# Nanobody mutations against COX assembly mitochondrial protein

The target is COX assembly mitochondrial protein from Cricetidae.

Target sequence: MALDPAEQHLRHVEKDVLIPKIMREKARERCAEQVEDFTRCCKDSGILMVVKCRKENSALKDCLTAYYNDPAFYEECKLEYLKEREEFRKTGVPTKKRLQKLPTSM

Starting nanobody, numbered sequentially: QVQLQESGGGTVQPGGSLKLSCSAAPEDYYSILLMGWFRQAPGQEREFVAGITWSGGSTYYADSVKGRFTISRDNAMNAVYLQMNSVKAEDTAVYYCAALAPSYRGGGLDLDFYWGQGTQVTVSS

Structure prediction before any mutation:
């Protein structure tokens, strides 16, 4: 049984919850333009957005799907998670979360 | 399915202020792409009020509330707020928190809107 050492050290919660969380956070950032475009359409369309904003919804969906299905993106997020885990192990201090924007805009 | 908790509704006099809150569980919040508020007055269609994107600096307002309402986000609390100032009788409505988030059904990504239960805001003297 020849297992990748990094995979031997990944627990189910890390693989199934924590790394995917990073992926969703980063993909949201990578697709920010599409999020902005969709939001603007929603403002202009109100509840009719379900019909009038289909192009913007599809563009956002496509952008996110491309990242979620990209093995290189997964590896990037896994490496980021592993860096955060190692920093926490060495210092006992949690790494700053990507989703937190307090009190500034990014 | 994302569940949104709203609070803060009530009765307020014309010219007064009220603050609405909407929160999501931490496991849902990090996947939310945008959050915002819609409202629906009796006999009217649900209309956009305000939205905030993940960039934090991008806020959107309906023309009817611009300059009076402020949307903000608190990522530590997994929450979005609507500060309503200088309220008018026309602001009377049920206010719904809304969030756009990914969902997976049948092996493909969808983007679904999730809605709170609604909170009543009544502007009366």
């Amino acid at each position: 049984m020849a297992l990748d050492p990094a995979e031997q050290h990944l627990r189910h919660v890390e693989k199934d919850v924590l790394i995917p969380k990073i992926m969703r956070e980063k993909a949201r950032e990578r697709c920010a333009e599409q999020v902005e475009d969709f939001t603007r359409c929603c403002k202009d369309s109100g509840i009719l957005m379900v019909v009038k904003c289909r192009k913007e919804n599809s563009a956002l969906k496509d952008c996110l799907t491309a990242y979620y299905n990209d093995p290189a993106f997964y590896e990037e997020c896994k490496l980021e998670y592993l860096k955060e885990r190692e920093e926490f192990r060495k210092t006992g201090v949690p790494t700053k979360k990507r989703l937190q924007k307090l009190p500034t805009s990014m | 399915q994302v569940q949104l908790q709203e609070s803060g509704g009530g009765t307020v006099q014309p010219g007064g202020s009220l603050k609405l809150s909407c929160s999501a569980a931490p496991e849902d919040y990090y996947s939310i792409l945008l959050m915002g508020w819609f409202r629906q007055a009796p006999g009217q269609e649900r209309e956009f009020v305000a939205g905030i994107t993940w960039s934090g600096g991008s806020t959107y307002y309906a023309d009817s509330v611009k300059g009076r309402f402020t949307i903000s986000r608190d990522n530590a609390m997994n929450a979005v707020y609507l500060q309503m100032n200088s309220v008018k009788a026309e602001d009377t409505a049920v206010y719904y928190c809304a969030a756009l988030a990914p969902s997976y059904r049948g092996g493909g990504l969808d983007l679904d809107f999730y809605w709170g239960q609604g909170t009543q805001v009544t502007v009366s003297s």

All structures and outcomes here come from computed predictions, not from binding measurements.

## Y30I+S31Y+L34W

These CDR1 mutations are predicted to weaken binding relative to the starting design, the initial parent. Binder Tyr30 lies against target Lys21, Arg24 and Glu25 and hydrogen-bonds to Arg24, whereas isoleucine keeps only the backbone bond to target Arg28. Tyr31 rests on Arg24 as serine does. Trp34 gains a hydrogen bond to target Thr39 but loses leucine's contact with target Phe38. Either loss could contribute.

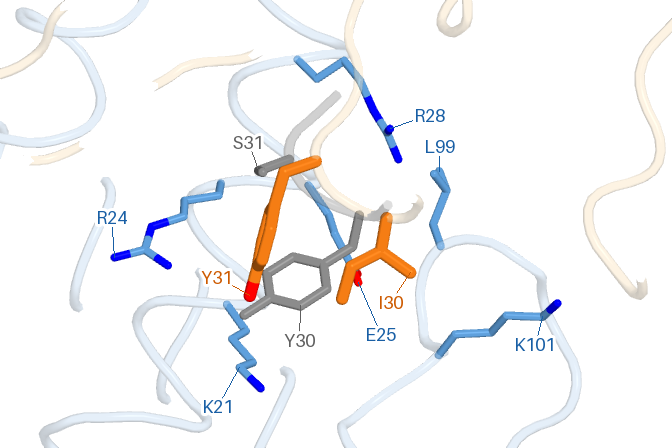
Y30I and S31Y near target Lys21, Arg24, Glu25 and Arg28, with old side chains gray, new ones orange and target residues blue. Here and below, any dashes link polar atoms that lie close in one sampled model; the text counts only contacts that most of the models share.

## L33R+T53D+S58A

The mutant is predicted to destabilize the complex severely, and it has no reliable pose. In the parent, Leu33 touches target Arg28 and Leu64, while Thr53 and Ser58 of CDR2 hydrogen-bond to target Glu36. Arg33 and Asp53 would each meet a like charge, and Ala58 has no hydroxyl, which together may explain the result.

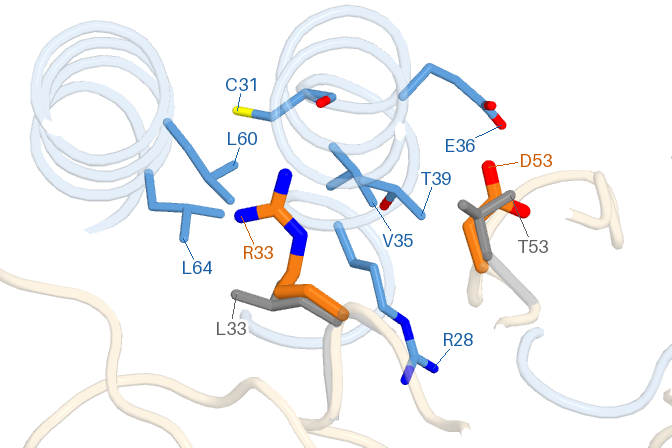
L33R and T53D overlaid on the parent's pose, near target Arg28, Glu36 and Leu64.

## Y30I+Y104Q+F113Y

Weaker binding is predicted. Ile30 again gives up tyrosine's side-chain contacts. In CDR3, Gln104 loses a faint contact with target Tyr68. Tyr113 keeps phenylalanine's packing on target Phe38 and Met49, trades Cys42 for Val50, and hydrogen-bonds to the Met49 backbone. Both mutants carrying Y30I fare worse, though neither isolates it.

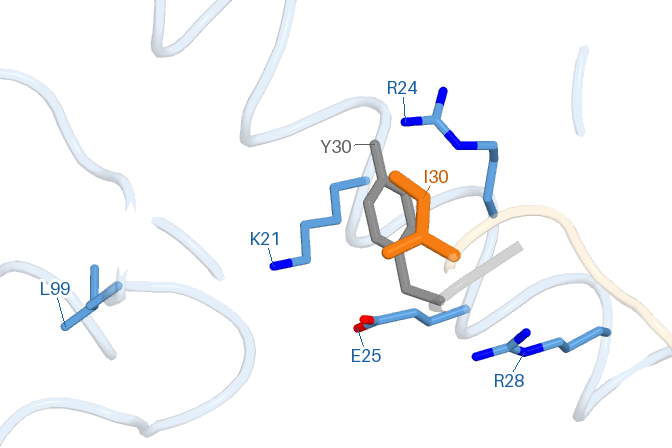
Y30I beside target Lys21, Arg24, Glu25 and Arg28.

## G57E+L109I

This pair is predicted to destabilize the complex. CDR2 position 57 makes no lasting contact as either residue. In CDR3, Ile109 shifts from target Lys61 to Leu64, keeping Thr65 and Tyr68. Elsewhere, binder Thr53 loses its hydrogen bond to target Glu36, perhaps because replacing a flexible glycine disturbs the loop.

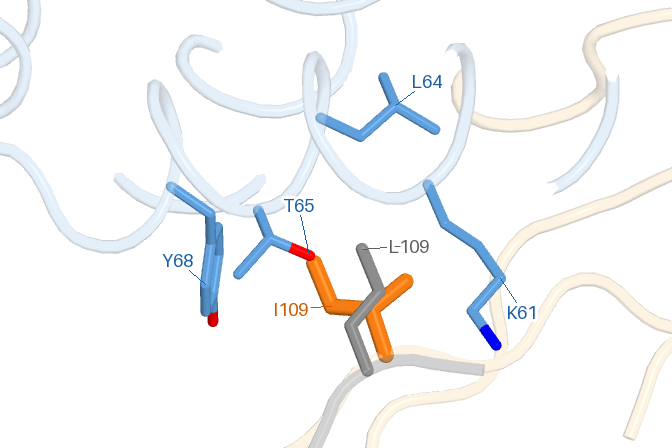
L109I among target Lys61, Leu64, Thr65 and Tyr68.

## Y30A+S31D+S55Y

Predicted binding is essentially unchanged, so the parent stays. Ala30 sheds tyrosine's side-chain contacts, but Asp31 forms a salt bridge with target Arg24. In CDR2, Tyr55 rests on target Glu29, where serine only grazes Glu36. The gains may offset the loss, or Tyr30 may matter less than its contacts suggest.

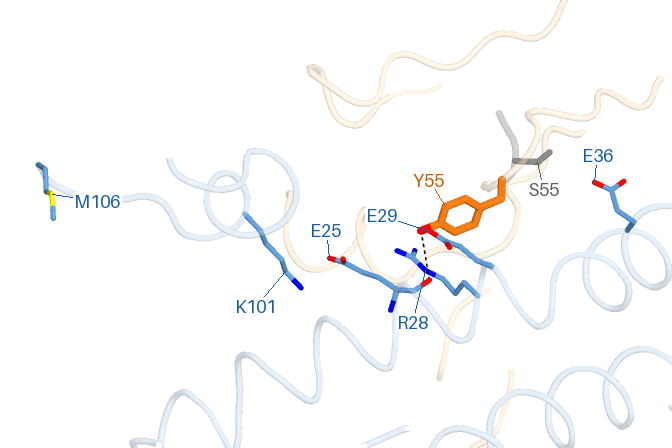
S55Y near target Arg28, Glu29 and Glu36.

## S31L+W54Y

The complex is predicted to be about as stable as before. Leu31 only brushes target Arg24 and Arg28, loosening serine's contact with Arg24. Tyr54 in CDR2 keeps tryptophan's packing on Arg28 and adds a hydrogen bond, so either aromatic ring seems acceptable.

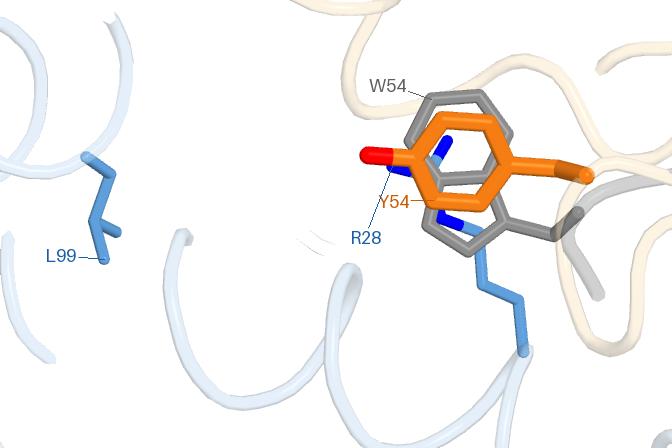
W54Y beside target Arg28.

## S31P+L111G+F113L

These mutations are predicted to weaken binding sharply. Pro31 still touches target Arg24, but Gly111 loses leucine's packing on target Asn57, Leu60 and Lys61. Leu113 keeps target Met49 while losing Phe38 and Cys42. The pose shifts, and a salt bridge appears between binder Asp112 and target Lys61. The loss of hydrophobic bulk from CDR3 is the likeliest cause of the drop.

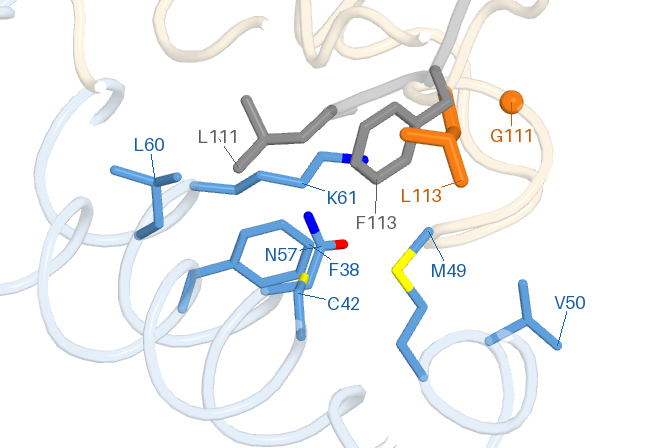
F113L and L111G near target Phe38, Cys42, Met49, Asn57, Leu60 and Lys61.

## Y29L+G56D+P102S

Strong destabilization is predicted, and the mutant cannot be placed with confidence. In the parent, Tyr29 bonds to target Arg28 through its backbone, Gly56 has no stable contact, and Pro102 skims target Tyr68. These sparse contacts do not explain the result. Altered loop shapes are possible, as is repulsion between Asp56 and nearby target glutamates.

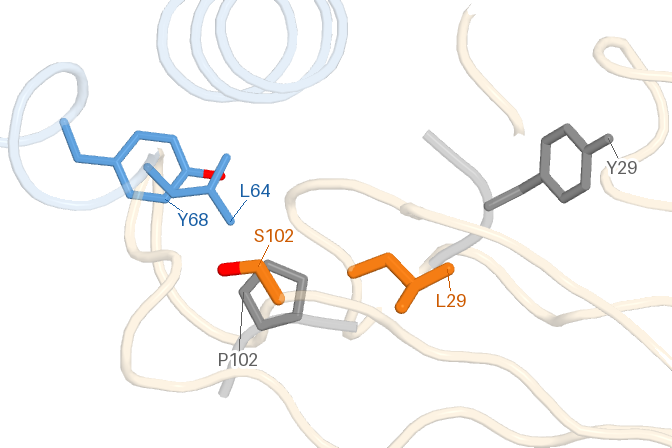
Y29L and P102S overlaid on the parent's pose, with target Leu64 and Tyr68.

## D28P+P102M

The pair is predicted to strengthen binding, and this mutant becomes the parent. In CDR1, Pro28 makes a backbone hydrogen bond to target Arg24, where aspartate has no lasting contact. In CDR3, Met102 replaces proline's glancing touch on target Tyr68 with packing on Arg24, Arg28 and Leu64. Flexible, nonpolar methionine plausibly suits the leucine and the arginines' aliphatic stems, although the two mutations share the credit. Binder Ser31 also takes over from Tyr30 in hydrogen-bonding to Arg24.

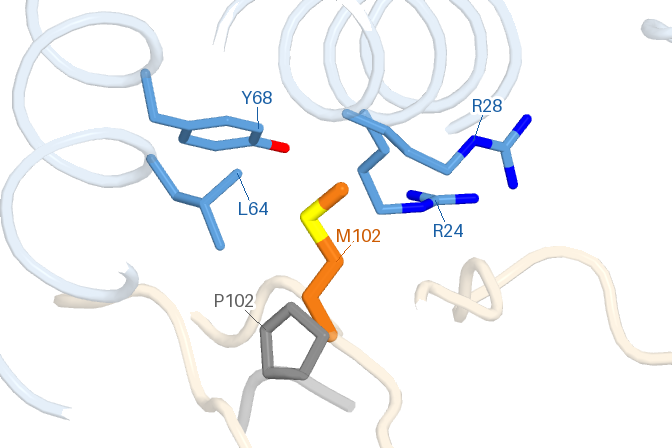
P102M among target Arg24, Arg28, Leu64 and Tyr68.

## S58A+Y104I+F113M

Against the new parent, predicted binding holds level. Ala58 touches target Glu36 without serine's hydrogen bond, and binder Thr53 loses its bond there too. Ile104 keeps target Tyr68 and adds Arg24, while Met113 preserves packing on target Phe38 and Met49. Tolerance of S58A here points toward L33R or T53D as the earlier problem.

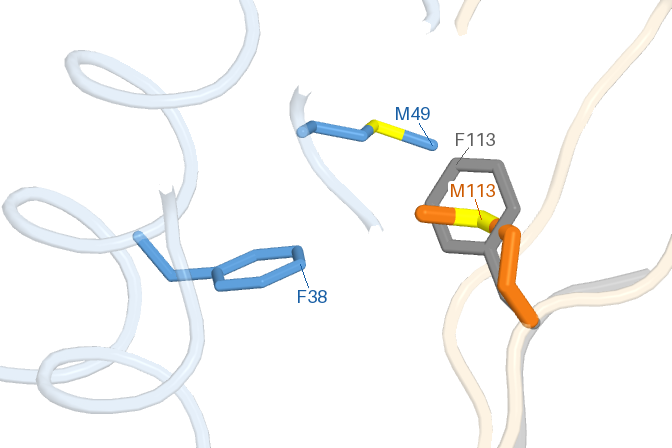
F113M against target Phe38 and Met49.

## S31T+G56R+L109I

This mutant is predicted to stabilize the complex and is carried forward as the parent. Thr31 keeps serine's hydrogen bond to target Arg24 and adds packing on Arg28. Unlike glycine, Arg56 reaches the target, lying along Ala32 and Glu36 and forming a salt bridge with Glu33. Ile109 touches target Leu64 and Tyr68 just as leucine does. A positive charge facing this acidic stretch is an appealing explanation, but G56R is not tested alone.

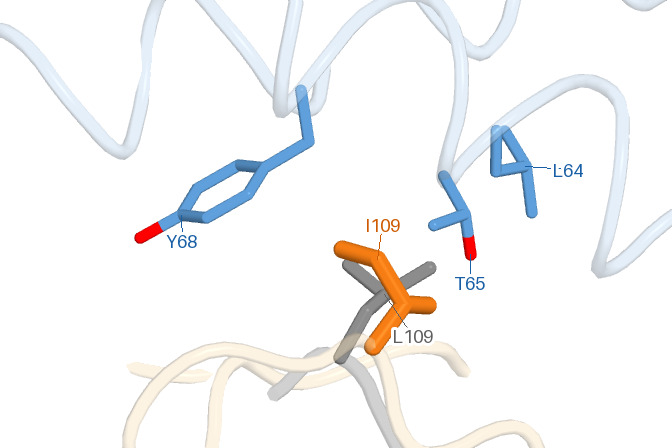
L109I beside target Leu64, Thr65 and Tyr68.

## I32L+L100I

These swaps leave predicted stability about the same. Leu32 in CDR1 retains the backbone bond to target Arg28, and Ile100 in CDR3 stays against target Phe38. Both isomers appear to fit, and the parent is kept.

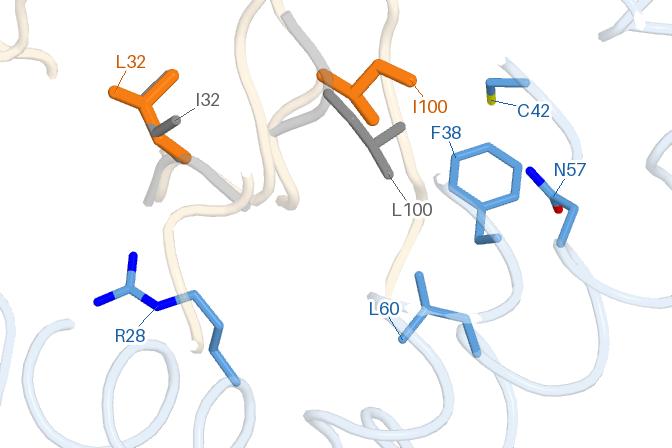
L100I and I32L with target Arg28 and Phe38.

## Y30R+Y104V

No appreciable change in binding is predicted. Arg30 only grazes target Arg24, as tyrosine does in this parent. Val104 keeps target Tyr68 and adds Arg24, suggesting that position 104 does not need a ring.

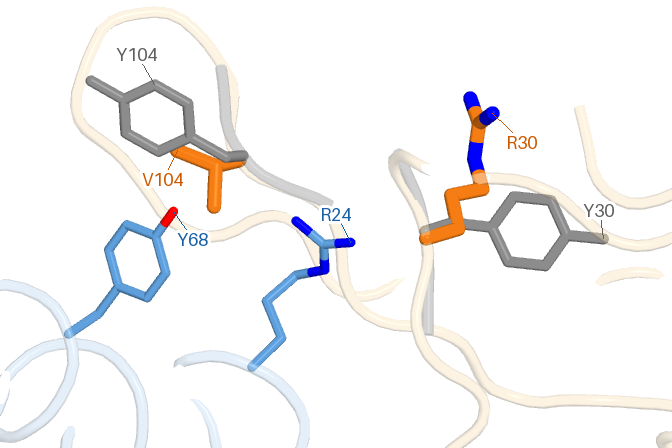
Y104V and Y30R near target Arg24 and Tyr68.

## M102F+Y104L

The mutant matches the parent in predicted binding, without displacing it. Phe102 keeps methionine's contacts with target Arg24 and Leu64 but loses Arg28, and Leu104 stands in for tyrosine against target Tyr68. Both positions seem to accept more than one hydrophobic shape.

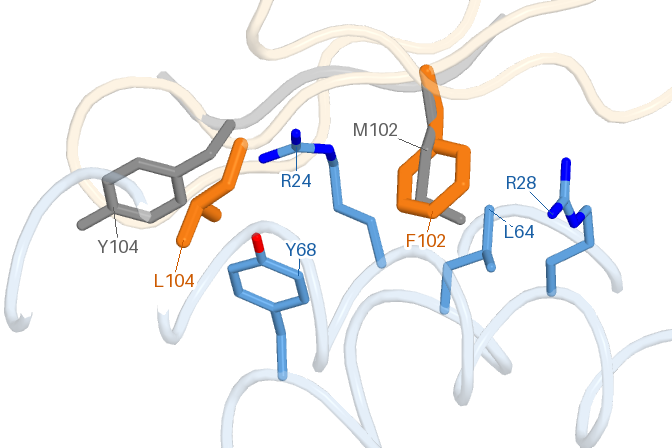
M102F and Y104L among target Arg24, Arg28, Leu64 and Tyr68.

## Y30F+L33W+L111Y

This combination is predicted to destabilize the complex greatly. Phe30 loses a marginal contact with target Arg24. Trp33 extends beyond leucine's partners, target Arg28 and Val35, to Ala27, Cys31, Leu60 and Leu64. Tyr111 hydrogen-bonds to target Asn57 and keeps Lys61, but leaves Leu60 and Leu64. Binder Pro28 also loses its bond to Arg24, and Met102 its contact with Arg28. The larger rings may crowd the interface despite their added contacts.

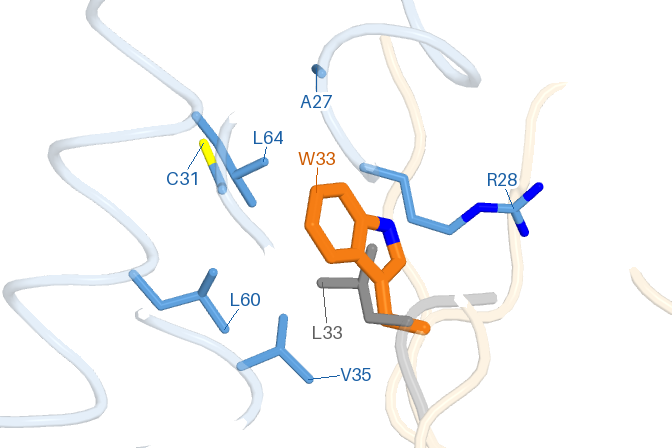
L33W among target Ala27, Arg28, Cys31, Val35, Leu60 and Leu64.

## Y30E+S55H+S103R

The predicted effect on binding is negligible, and the parent is retained. Glu30 remains barely in touch with target Arg24, forming no salt bridge. His55 exchanges serine's hydrogen bond to target Glu29 for packing on Glu29 and Ala32. In CDR3, Arg103 loses serine's slight contact with Arg24.

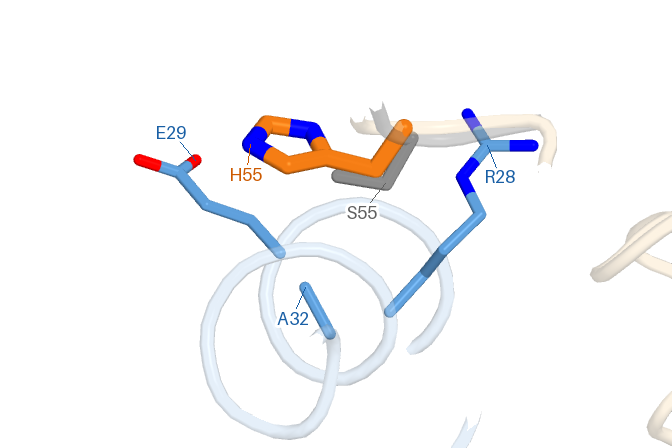
S55H near target Arg28, Glu29 and Ala32.

## The resulting design

The best design carries D28P+S31T+G56R+P102M+L109I. It has a confidently modelled interface and is predicted to bind far more strongly than the starting nanobody.

Final sequence: QVQLQESGGGTVQPGGSLKLSCSAAPEPYYTILLMGWFRQAPGQEREFVAGITWSRGSTYYADSVKGRFTISRDNAMNAVYLQMNSVKAEDTAVYYCAALAMSYRGGGIDLDFYWGQGTQVTVSS

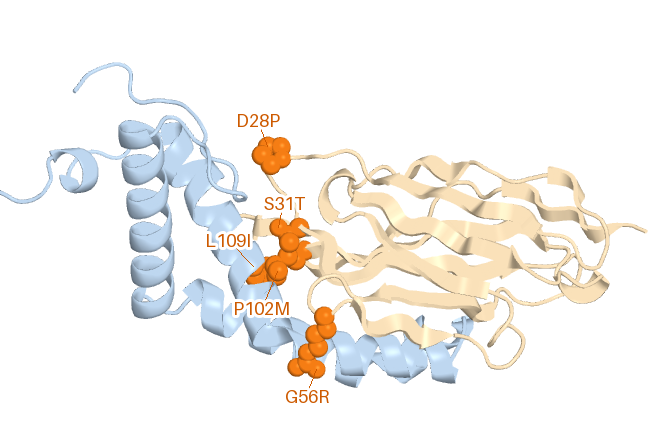
The whole complex, with the target pale blue, the binder pale orange and side chains that differ from the start as orange spheres.

## What the predictions favor

Around target Arg24 and Arg28, the predictions favor backbone hydrogen bonds from binder Pro28 and Ile32, a small hydroxyl-bearing residue at 31, an aromatic at 54, and methionine or phenylalanine at 102. The target's acidic stretch of Glu29, Glu33 and Glu36 suits hydrogen-bond donors such as binder Thr53 and Tyr60, along with a positive charge at 56.

The target's hydrophobic surface, including Val35, Phe38, Met49, Leu60 and Leu64, favors leucine at binder positions 33, 34 and 111, leucine or isoleucine at 100, and phenylalanine or methionine at 113. Framework residues Phe38, Phe48 and Trp115 of the binder extend this packing. Binder positions 30, 55 and 104 tolerate several substitutions.

The changes to avoid, each seen only in combination, are arginine or tryptophan at 33, aspartate at 53 or 56, glycine or tyrosine at 111, and leucine at 113. Added contacts alone do not ensure stronger predicted binding.